# A two-helix minibinder against a DUF2507 protein

The target is a DUF2507 domain-containing protein from Lentilactobacillus. Its site is a mostly helical surface of hydrophobic and charged side chains, with a strand and loops alongside.

Target sequence: MDNEAYTTIINDPHMADLLGQELIRDDLLPSILGSDNHDISYWAGKHLARNHRLATYDDLIAFFDQFKLGKLNLLKKSGQQLNWELSGPIVKNRLDLFDDPDFYLETGFIAQSCQYILNQVAEAEITKTNPAKGIVLISTYLGKDKPVDDQESDKMFTIAHSDTDQSEDLDSDH

The starting binder has 65 residues, forming two helices joined by a loop: SIIEELLKIVDIAIAILKGEFDEFKKESRKGEKKNEDKGYKVLELFVIAKIIKFILEQMLEAENN

This is the structural model for those sequences.
């Protein structure tokens, strides 16, 4: 953990409250999981999305905000690809605190959520990380095939929204 | 040491679980969901085996002091 970044963060009560989860995610878990940390985290993110199934892009954006994963923004949607920006002080702080913070959990969660929202096989990857700006770029790739699944094990999650969160958003299909 | 022998056993288990996890990843990417609950159970067991290995490595380090 970078000491200068810690000193800055501890003086912001909202960001200081997140240090415990950041320590577990970006220090403890990599020590346990070793070189498999990012690969495991991607599929763990898919599993979390399976247990917290979201219906719309607005739900996904709200989930990221409420669960303190960061500010998620859909930059572009084409026929077979979505380009996401993950940003904000939470993302900046994790990039400042650690050399190799894990964003593959978020990436897997996005991939699986997109698969549910669009009813298309989906995978994702991190295409760029900019620590100086606190930005992580994530691309979701859509397959031609529709998923064949046993949705009895999937758990719908009804996320709360404020009245103003979703007034001008992207392609909301729910 | 006993800890070293336990680490050998755990490493074999990790290799088996990683192989099954890799097969699950391949099936999931193709949209083949018939064994999805089993695949995520394999992921859980893989993580558990990694935790056990970490603990044994700490115990071995303490033995060698």
């Amino acid at each position: 953990m970078d000491n200068e970044a810690y000193t800055t963060i501890i003086n912001d009560p909202h960001m200081a409250d997140l240090l415990g989860q950041e320590l577990i995610r970006d220090d403890l878990l990599p020590s346990i999981l070793g070189s498999d940390n990012h690969d495991i985290s991607y599929w763990a993110g898919k599993h979390l999305a399976r247990n917290h199934r979201l219906a719309t892009y607005d739900d996904l954006i709200a989930f990221f905000d409420q669960f303190k994963l960061g500010k998620l923004n859909l930059l572009k949607k084409s026929g077979q690809q979505l380009n996401w920006e993950l940003s904000g002080p939470i993302v900046k702080n994790r990039l400042d605190l650690f050399d190799d913070p894990d964003f593959y959990l978020e990436t897997g969660f996005i991939a699986q959520s997109c698969q549910y929202i669009l009813n298309q096989v989906a995978e994702a990857e991190i295409t760029k990380t900019n620590p100086a700006k606190g930005i992580v770029l994530i691309s979701t790739y859509l397959g031609k095939d529709k998923p064949v699944d046993d949705q009895e094990s999937d758990k719908m999650f009804t996320i709360a929204h404020s009245d103003t969160d979703q007034s001008e958003d992207l392609d909301s299909d729910h | 040491s006993i800890i070293e022998e336990l680490l050998k056993i755990v490493d074999i288990a990790i290799a088996i679980l990683k192989g099954e996890f890799d097969e699950f990843k391949k099936e999931s990417r193709k949209g083949e969901k018939k064994n999805e609950d089993k695949g995520y159970k394999v992921l859980e067991l893989f993580v558990i085996a990694k935790i056990i290995k970490f603990i044994l490595e700490q115990m071995l380090e303490a033995e060698n002091n």

All structures and binding outcomes here are predicted, not measured. Each step edits the template, meaning the best binder so far, and is compared with it.

## The flanks of the site

The binder's Tyr40, on helix 2, rests against the target's Trp43, His47 and Arg50, while its loop residue Glu32 has no steady contact. Would Glu32Tyr/Tyr40Gln outcompete the template? No, it is predicted to lose badly. Gln40 hydrogen-bonds to His47 but reaches neither of the other two, and Tyr32 only grazes the target. The pose shifts, and the binder's Asp37 loses its salt bridge to Arg50. The broad ring at position 40 may have anchored this end.

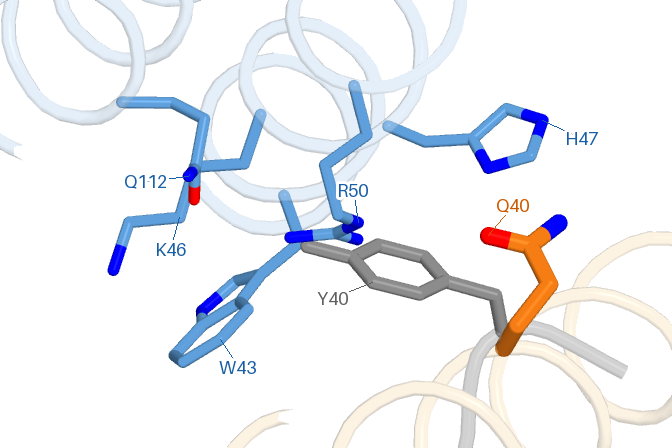
Tyr40Gln near the target's Trp43, His47 and Arg50, with the old side chain gray, the new one orange and target residues blue. Here and below, any dashes link polar atoms that lie close in one sampled model; some don't hold up in repeat predictions, and the text doesn't count them.

On binder helix 1, Lys25 pairs with the target's Asp39 and lies against Trp43, and Lys30 brushes Asp145. What does Lys25Arg/Lys30Glu/Glu32Trp do to affinity? It lowers predicted affinity sharply. Arg25 keeps the salt bridge but leaves Trp43, and neither Glu30 nor Trp32 finds a steady partner. Preserving a charge may not be enough when packing is lost.

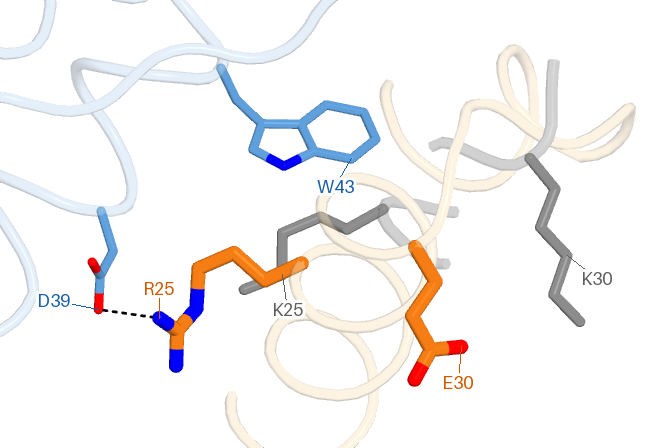
Lys25Arg/Lys30Glu with the target's Asp39 and Trp43.

The binder's Phe54, on helix 2, covers the target's Ser31 and Ile32, while Glu23 on helix 1 has no lasting contact. Is the binder improved by Glu23Lys/Phe54Tyr? It appears so in the prediction, and this becomes the template. Tyr54 keeps both contacts, Lys23 makes none, and the binder's Asp22 no longer sits near the like-charged Asp39. A hydroxyl may suit the polar edge by Ser31, though either edit could be responsible.

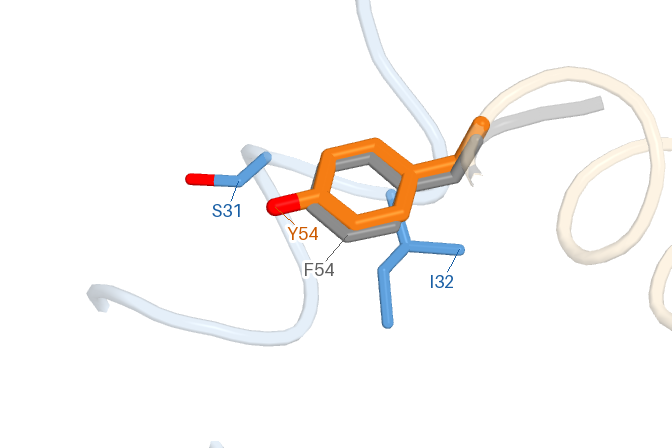
Phe54Tyr beside the target's Ser31 and Ile32.

## The face from Leu33 to Trp43

The binder's Lys50, on helix 2, packs against the target's Leu33 and Asp36, hydrogen-bonding to the backbone of the first and forming a salt bridge with the second. Its loop residue Lys33 leans on the target's Val148, and Lys25 spans Asp39 and Trp43. With Lys25Met/Lys33Phe/Lys50His, would binding get stronger? No, it is expected to weaken greatly. Phe33 moves onto Trp43, Met25 touches only Asp39, and His50 hydrogen-bonds to Asp36 and the Ile32 backbone. These contacts probably cannot repay the loss of two salt bridges.

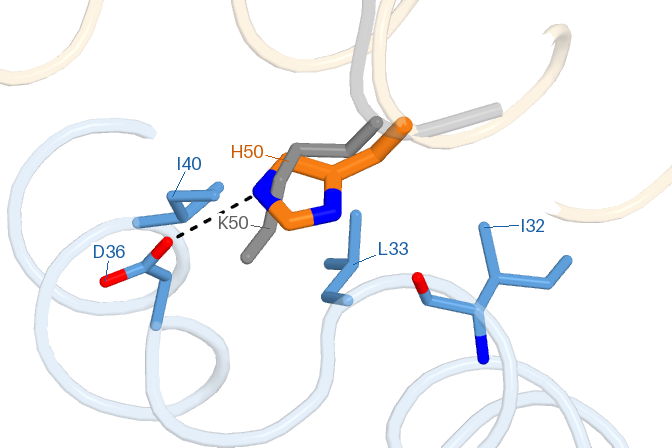
Lys50His among the target's Ile32, Leu33, Asp36 and Ile40.

Between the binder's Tyr40 and Lys50, Phe46 lies on the target's Asp36 and Ile40. Would Tyr40Leu/Phe46Leu/Lys50Arg beat the template? No, it is predicted to fall far behind, with no reliable placement on the target. Removing two rings plausibly costs too much packing, and arginine may fit poorly where lysine sat.

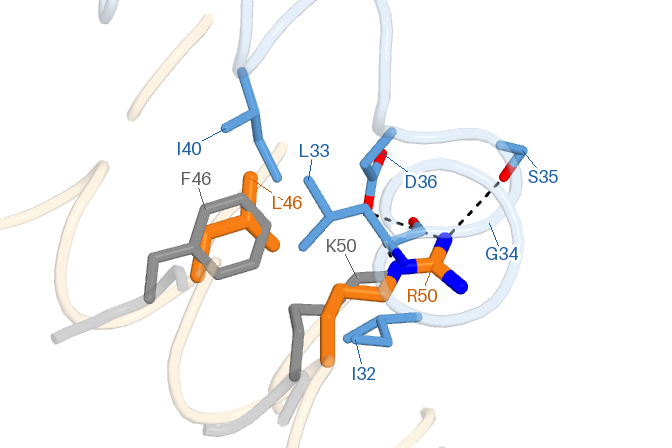
Phe46Leu/Lys50Arg near the target's Leu33, Asp36 and Ile40.

The binder's Phe21, on helix 1, contacts the target's Trp43, and Ile51 on helix 2 contacts Ile32. How does Phe21Glu/Ile51Gln affect affinity? Computed affinity drops steeply, and the binding arrangement becomes uncertain. Both edits make hydrophobic contacts polar, and Glu21 would probably bring negative charge near the target's Asp39.

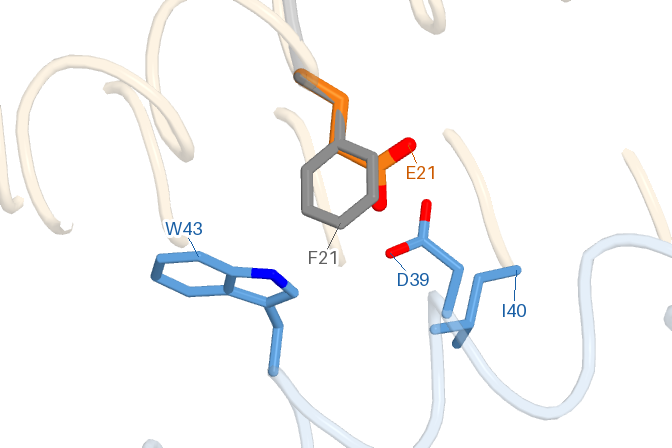
Phe21Glu, overlaid on the earlier design's pose, with the target's Asp39, Ile40 and Trp43.

While the binder's Phe21 and Phe46 pack against the site, its Asp37 on helix 2 pairs with the target's Arg50. Does Phe21Trp/Asp37Glu/Phe46Leu improve the binder? It appears not; modelled binding is much worse. Trp21 spreads across the target's Asp39, Ile40 and Trp43, but Glu37 loses the salt bridge and Leu46 hardly reaches Ile40. Those losses may outweigh the wider contact.

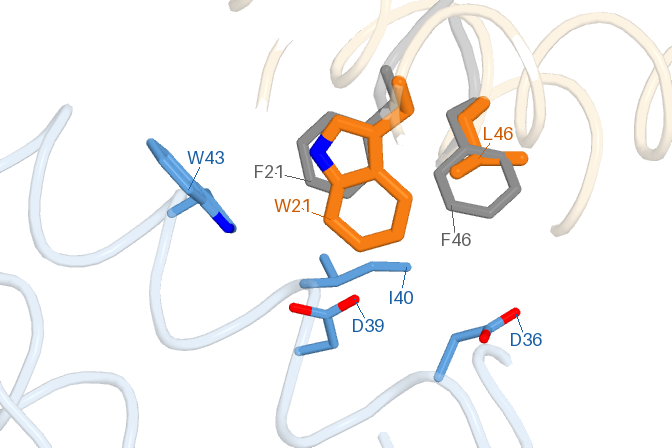
Phe21Trp/Phe46Leu against the target's Asp36, Asp39, Ile40 and Trp43.

The binder's Phe21 and Lys25 both touch the target's Trp43. If it carried Phe21Val/Lys25Met, would it hold more tightly? No, the predicted hold is far weaker. Val21 makes no steady contact, Met25 packs on Asp39 and Trp43 without a salt bridge, and the binder's Arg29 leaves Trp43 and Glu123. Valine seems too short, and methionine cannot complement an acid.

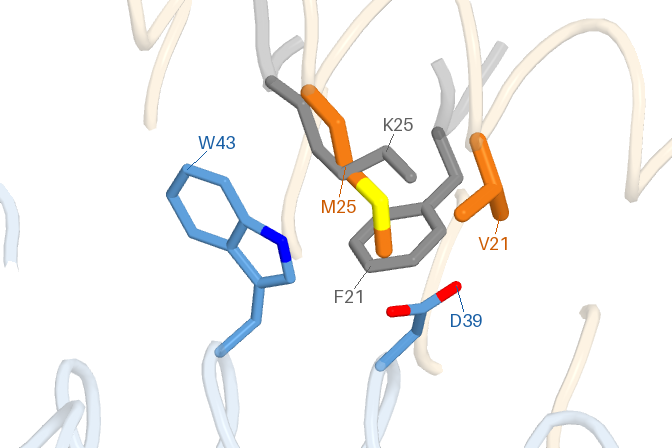
Phe21Val/Lys25Met beside the target's Asp39 and Trp43.

Along binder helix 2, Tyr40 meets the target's His47 and Arg50, Lys50 meets Leu33 and Asp36, and Ile51 meets Ile32. Could Tyr40Arg/Lys50Phe/Ile51Thr outcompete the template? No, it is expected to lose heavily, and no convincing complex emerges. Arg40 might repel the target's Arg50, Phe50 cannot form a salt bridge, and Thr51 offers less hydrophobic surface.

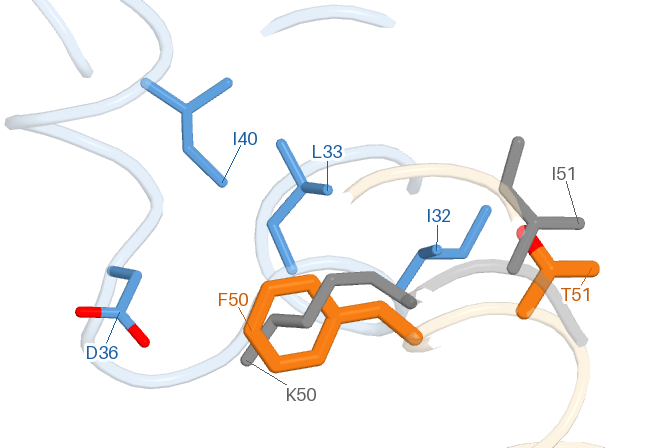
Lys50Phe/Ile51Thr near the target's Ile32, Leu33, Asp36 and Ile40.

## The polar rim and its neighbours

The binder's Arg29, on helix 1, lies against the target's Trp43 and Glu123, and Tyr54 covers Ser31 and Ile32. What does Arg29Glu/Tyr54Phe do to affinity? It lowers it in the prediction. Phe54 keeps the same partners, while Glu29 loses Trp43 and sets its negative charge beside Glu123. Repulsion is a likely contributor, though reverting position 54 may also matter.

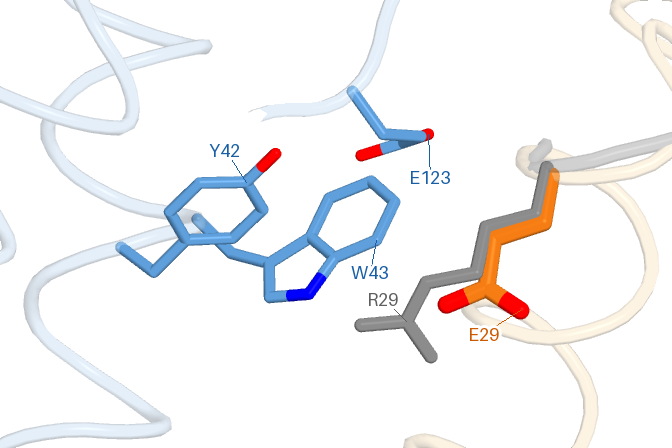
Arg29Glu with the target's Tyr42, Trp43 and Glu123.

On binder helix 2, Glu36 forms a salt bridge with the target's Arg50, and Leu43 nestles against Ile40 and Trp43. Is Glu36Lys/Leu43Ser an improvement? It appears not; predicted binding is far poorer and the pose is uncertain. Lysine would face a like charge, and serine probably leaves a gap in the hydrophobic centre.

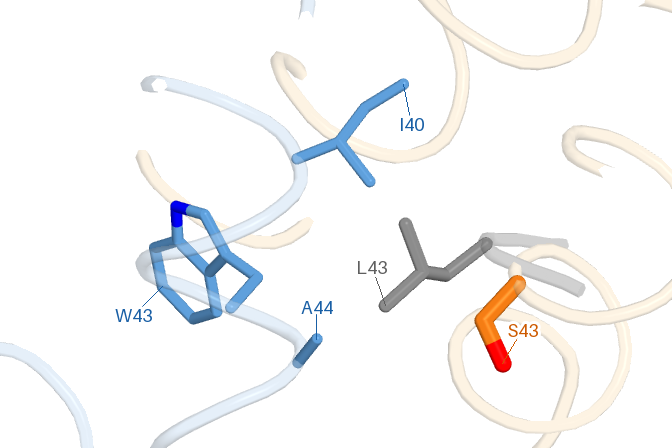
Leu43Ser, overlaid on the earlier design's pose, with the target's Ile40, Trp43 and Ala44.

The binder's Val47, on helix 2, touches the target's Ile40, while Phe21 meets Trp43 and Glu36 meets Arg50. Would Phe21His/Glu36Gln/Val47Ile strengthen binding? No, modelled binding weakens instead. His21 keeps Trp43 and adds a hydrogen bond to Asp39, and Ile47 stays on Ile40. Gln36 trades Arg50 for contact with the target's Asp149, so the missing salt bridge is a plausible cost.

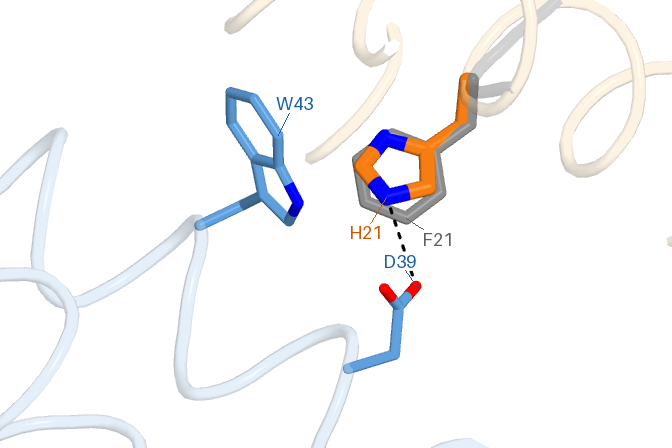
Phe21His beside the target's Asp39 and Trp43.

The binder's Lys30 skims the target's Asp145, while Lys50 and Tyr54 cover the stretch from Ser31 to Asp36. Would Lys30Met/Lys50Arg/Tyr54Ile win out over the template? No, it is predicted to do far worse, without a trustworthy pose. Arginine at position 50 again accompanies a large decline, hinting that shape matters as well as charge, but a ring is also lost at position 54.

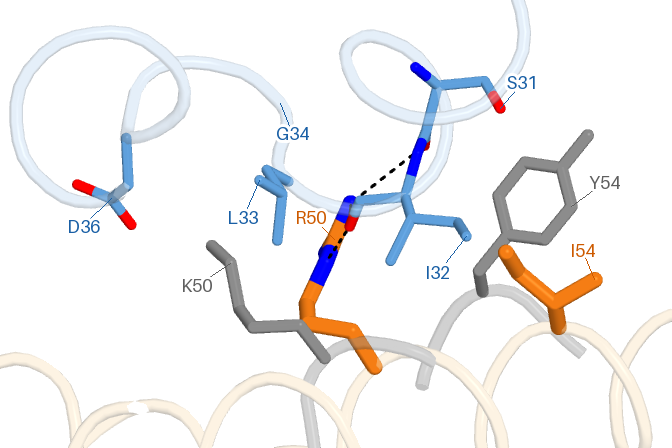
Lys50Arg/Tyr54Ile near the target's Ser31, Ile32, Leu33 and Asp36.

## The binder's loop and outer positions

The binder's Lys33 rests on the target's Val148, and Ile12 on helix 1 has no steady contact. How does Ile12Glu/Lys33Val change affinity? It raises predicted affinity, and both edits enter the template. Val33 only grazes Val148 and Glu12 stays clear of the target, so the contacts do not explain the gain.

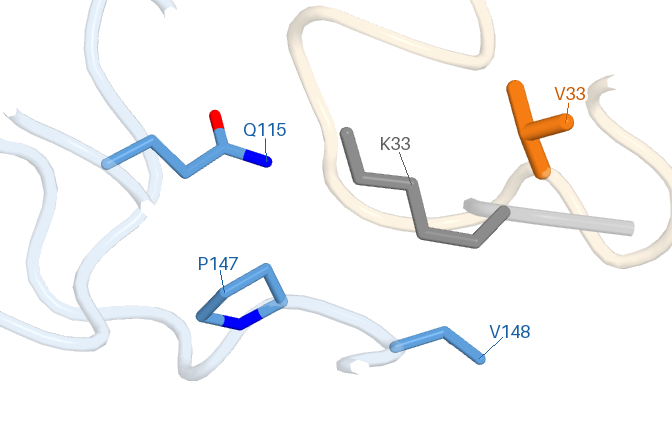
Lys33Val near the target's Gln115, Pro147 and Val148.

The binder's Val33 now just brushes the target's Val148, while Lys38 and Gln58 on helix 2 lack steady partners. Is the binder improved by Val33Ala/Lys38Asp/Gln58Asn? The prediction suggests so, and all three are carried forward. Ala33 remains marginal, and Asp38 and Asn58 gain no partners. The benefit may lie in the binder's own shape or charge.

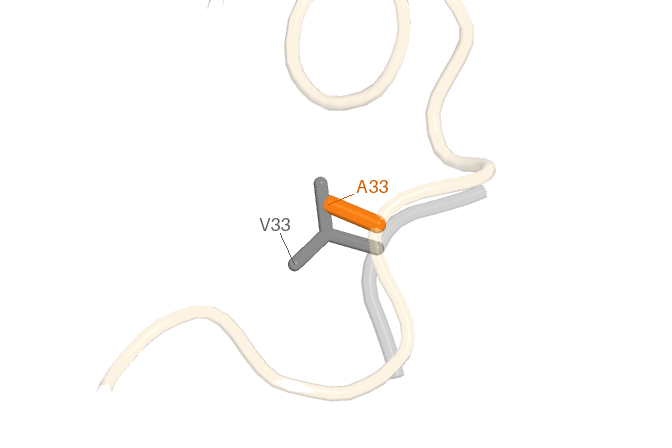
Val33Ala, with no target residue close enough to be drawn.

Neither the binder's Lys26 on helix 1 nor its loop residue Glu32 steadily touches the target. With Lys26Glu/Glu32Lys, would binding get stronger? No, it is expected to stay about the same, so the template stands. Lys32 just reaches the target's Val148 and Glu26 finds no partner, suggesting that this charge swap is too peripheral to matter.

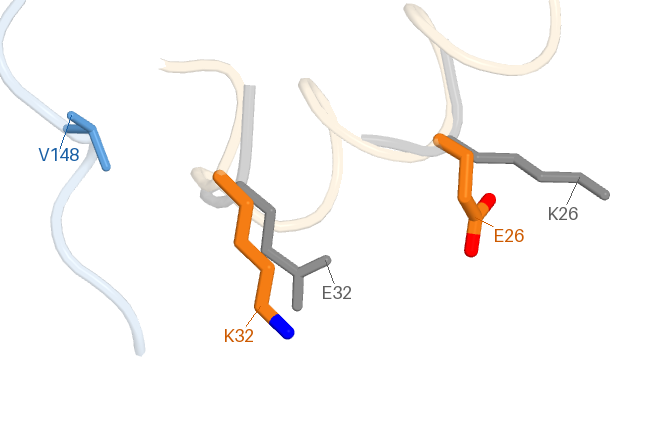
Lys26Glu/Glu32Lys with the target's Val148.

## The whole interface

The best design carries Ile12Glu/Glu23Lys/Lys33Ala/Lys38Asp/Phe54Tyr/Gln58Asn. It has a confidently modelled interface and is predicted to bind far better than the start.

Final sequence: SIIEELLKIVDEAIAILKGEFDKFKKESRKGEAKNEDDGYKVLELFVIAKIIKYILENMLEAENN

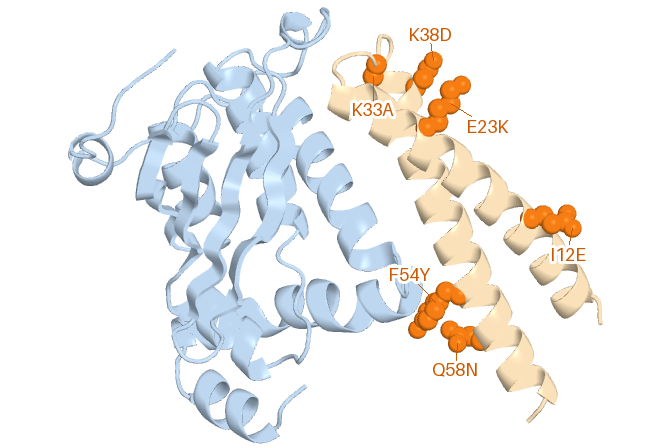
The final complex, with the target pale blue, the binder pale orange and side chains that differ from the start as orange spheres.

Because every step combines edits, individual preferences remain inferences. The predictions favor surrounding the target's Trp43 and Ile40 with hydrophobic side chains: the binder's Phe21, Phe24, Leu43, Phe46 and Val47. They favor aromatic rings at the flanks, with the binder's Tyr40 against Trp43, His47 and Arg50, and its Tyr54 joining Ile51 over the target's Ile32.

Around that centre they favor complementary charges. The binder's Lys18 and Lys50 pair with the target's Asp36, Lys25 pairs with Asp39, and Arg29 lies by Glu123, while the binder's Glu36 and Asp37 hold the target's Arg50.

The predictions argue against shrinking the central side chains, breaking salt bridges or bringing like charges together, and even Lys-to-Arg and Asp-to-Glu swaps at the interface appear only in poorer designs. They favor preserving these contacts, keeping binder position 33 small and exploring the positions outside the interface.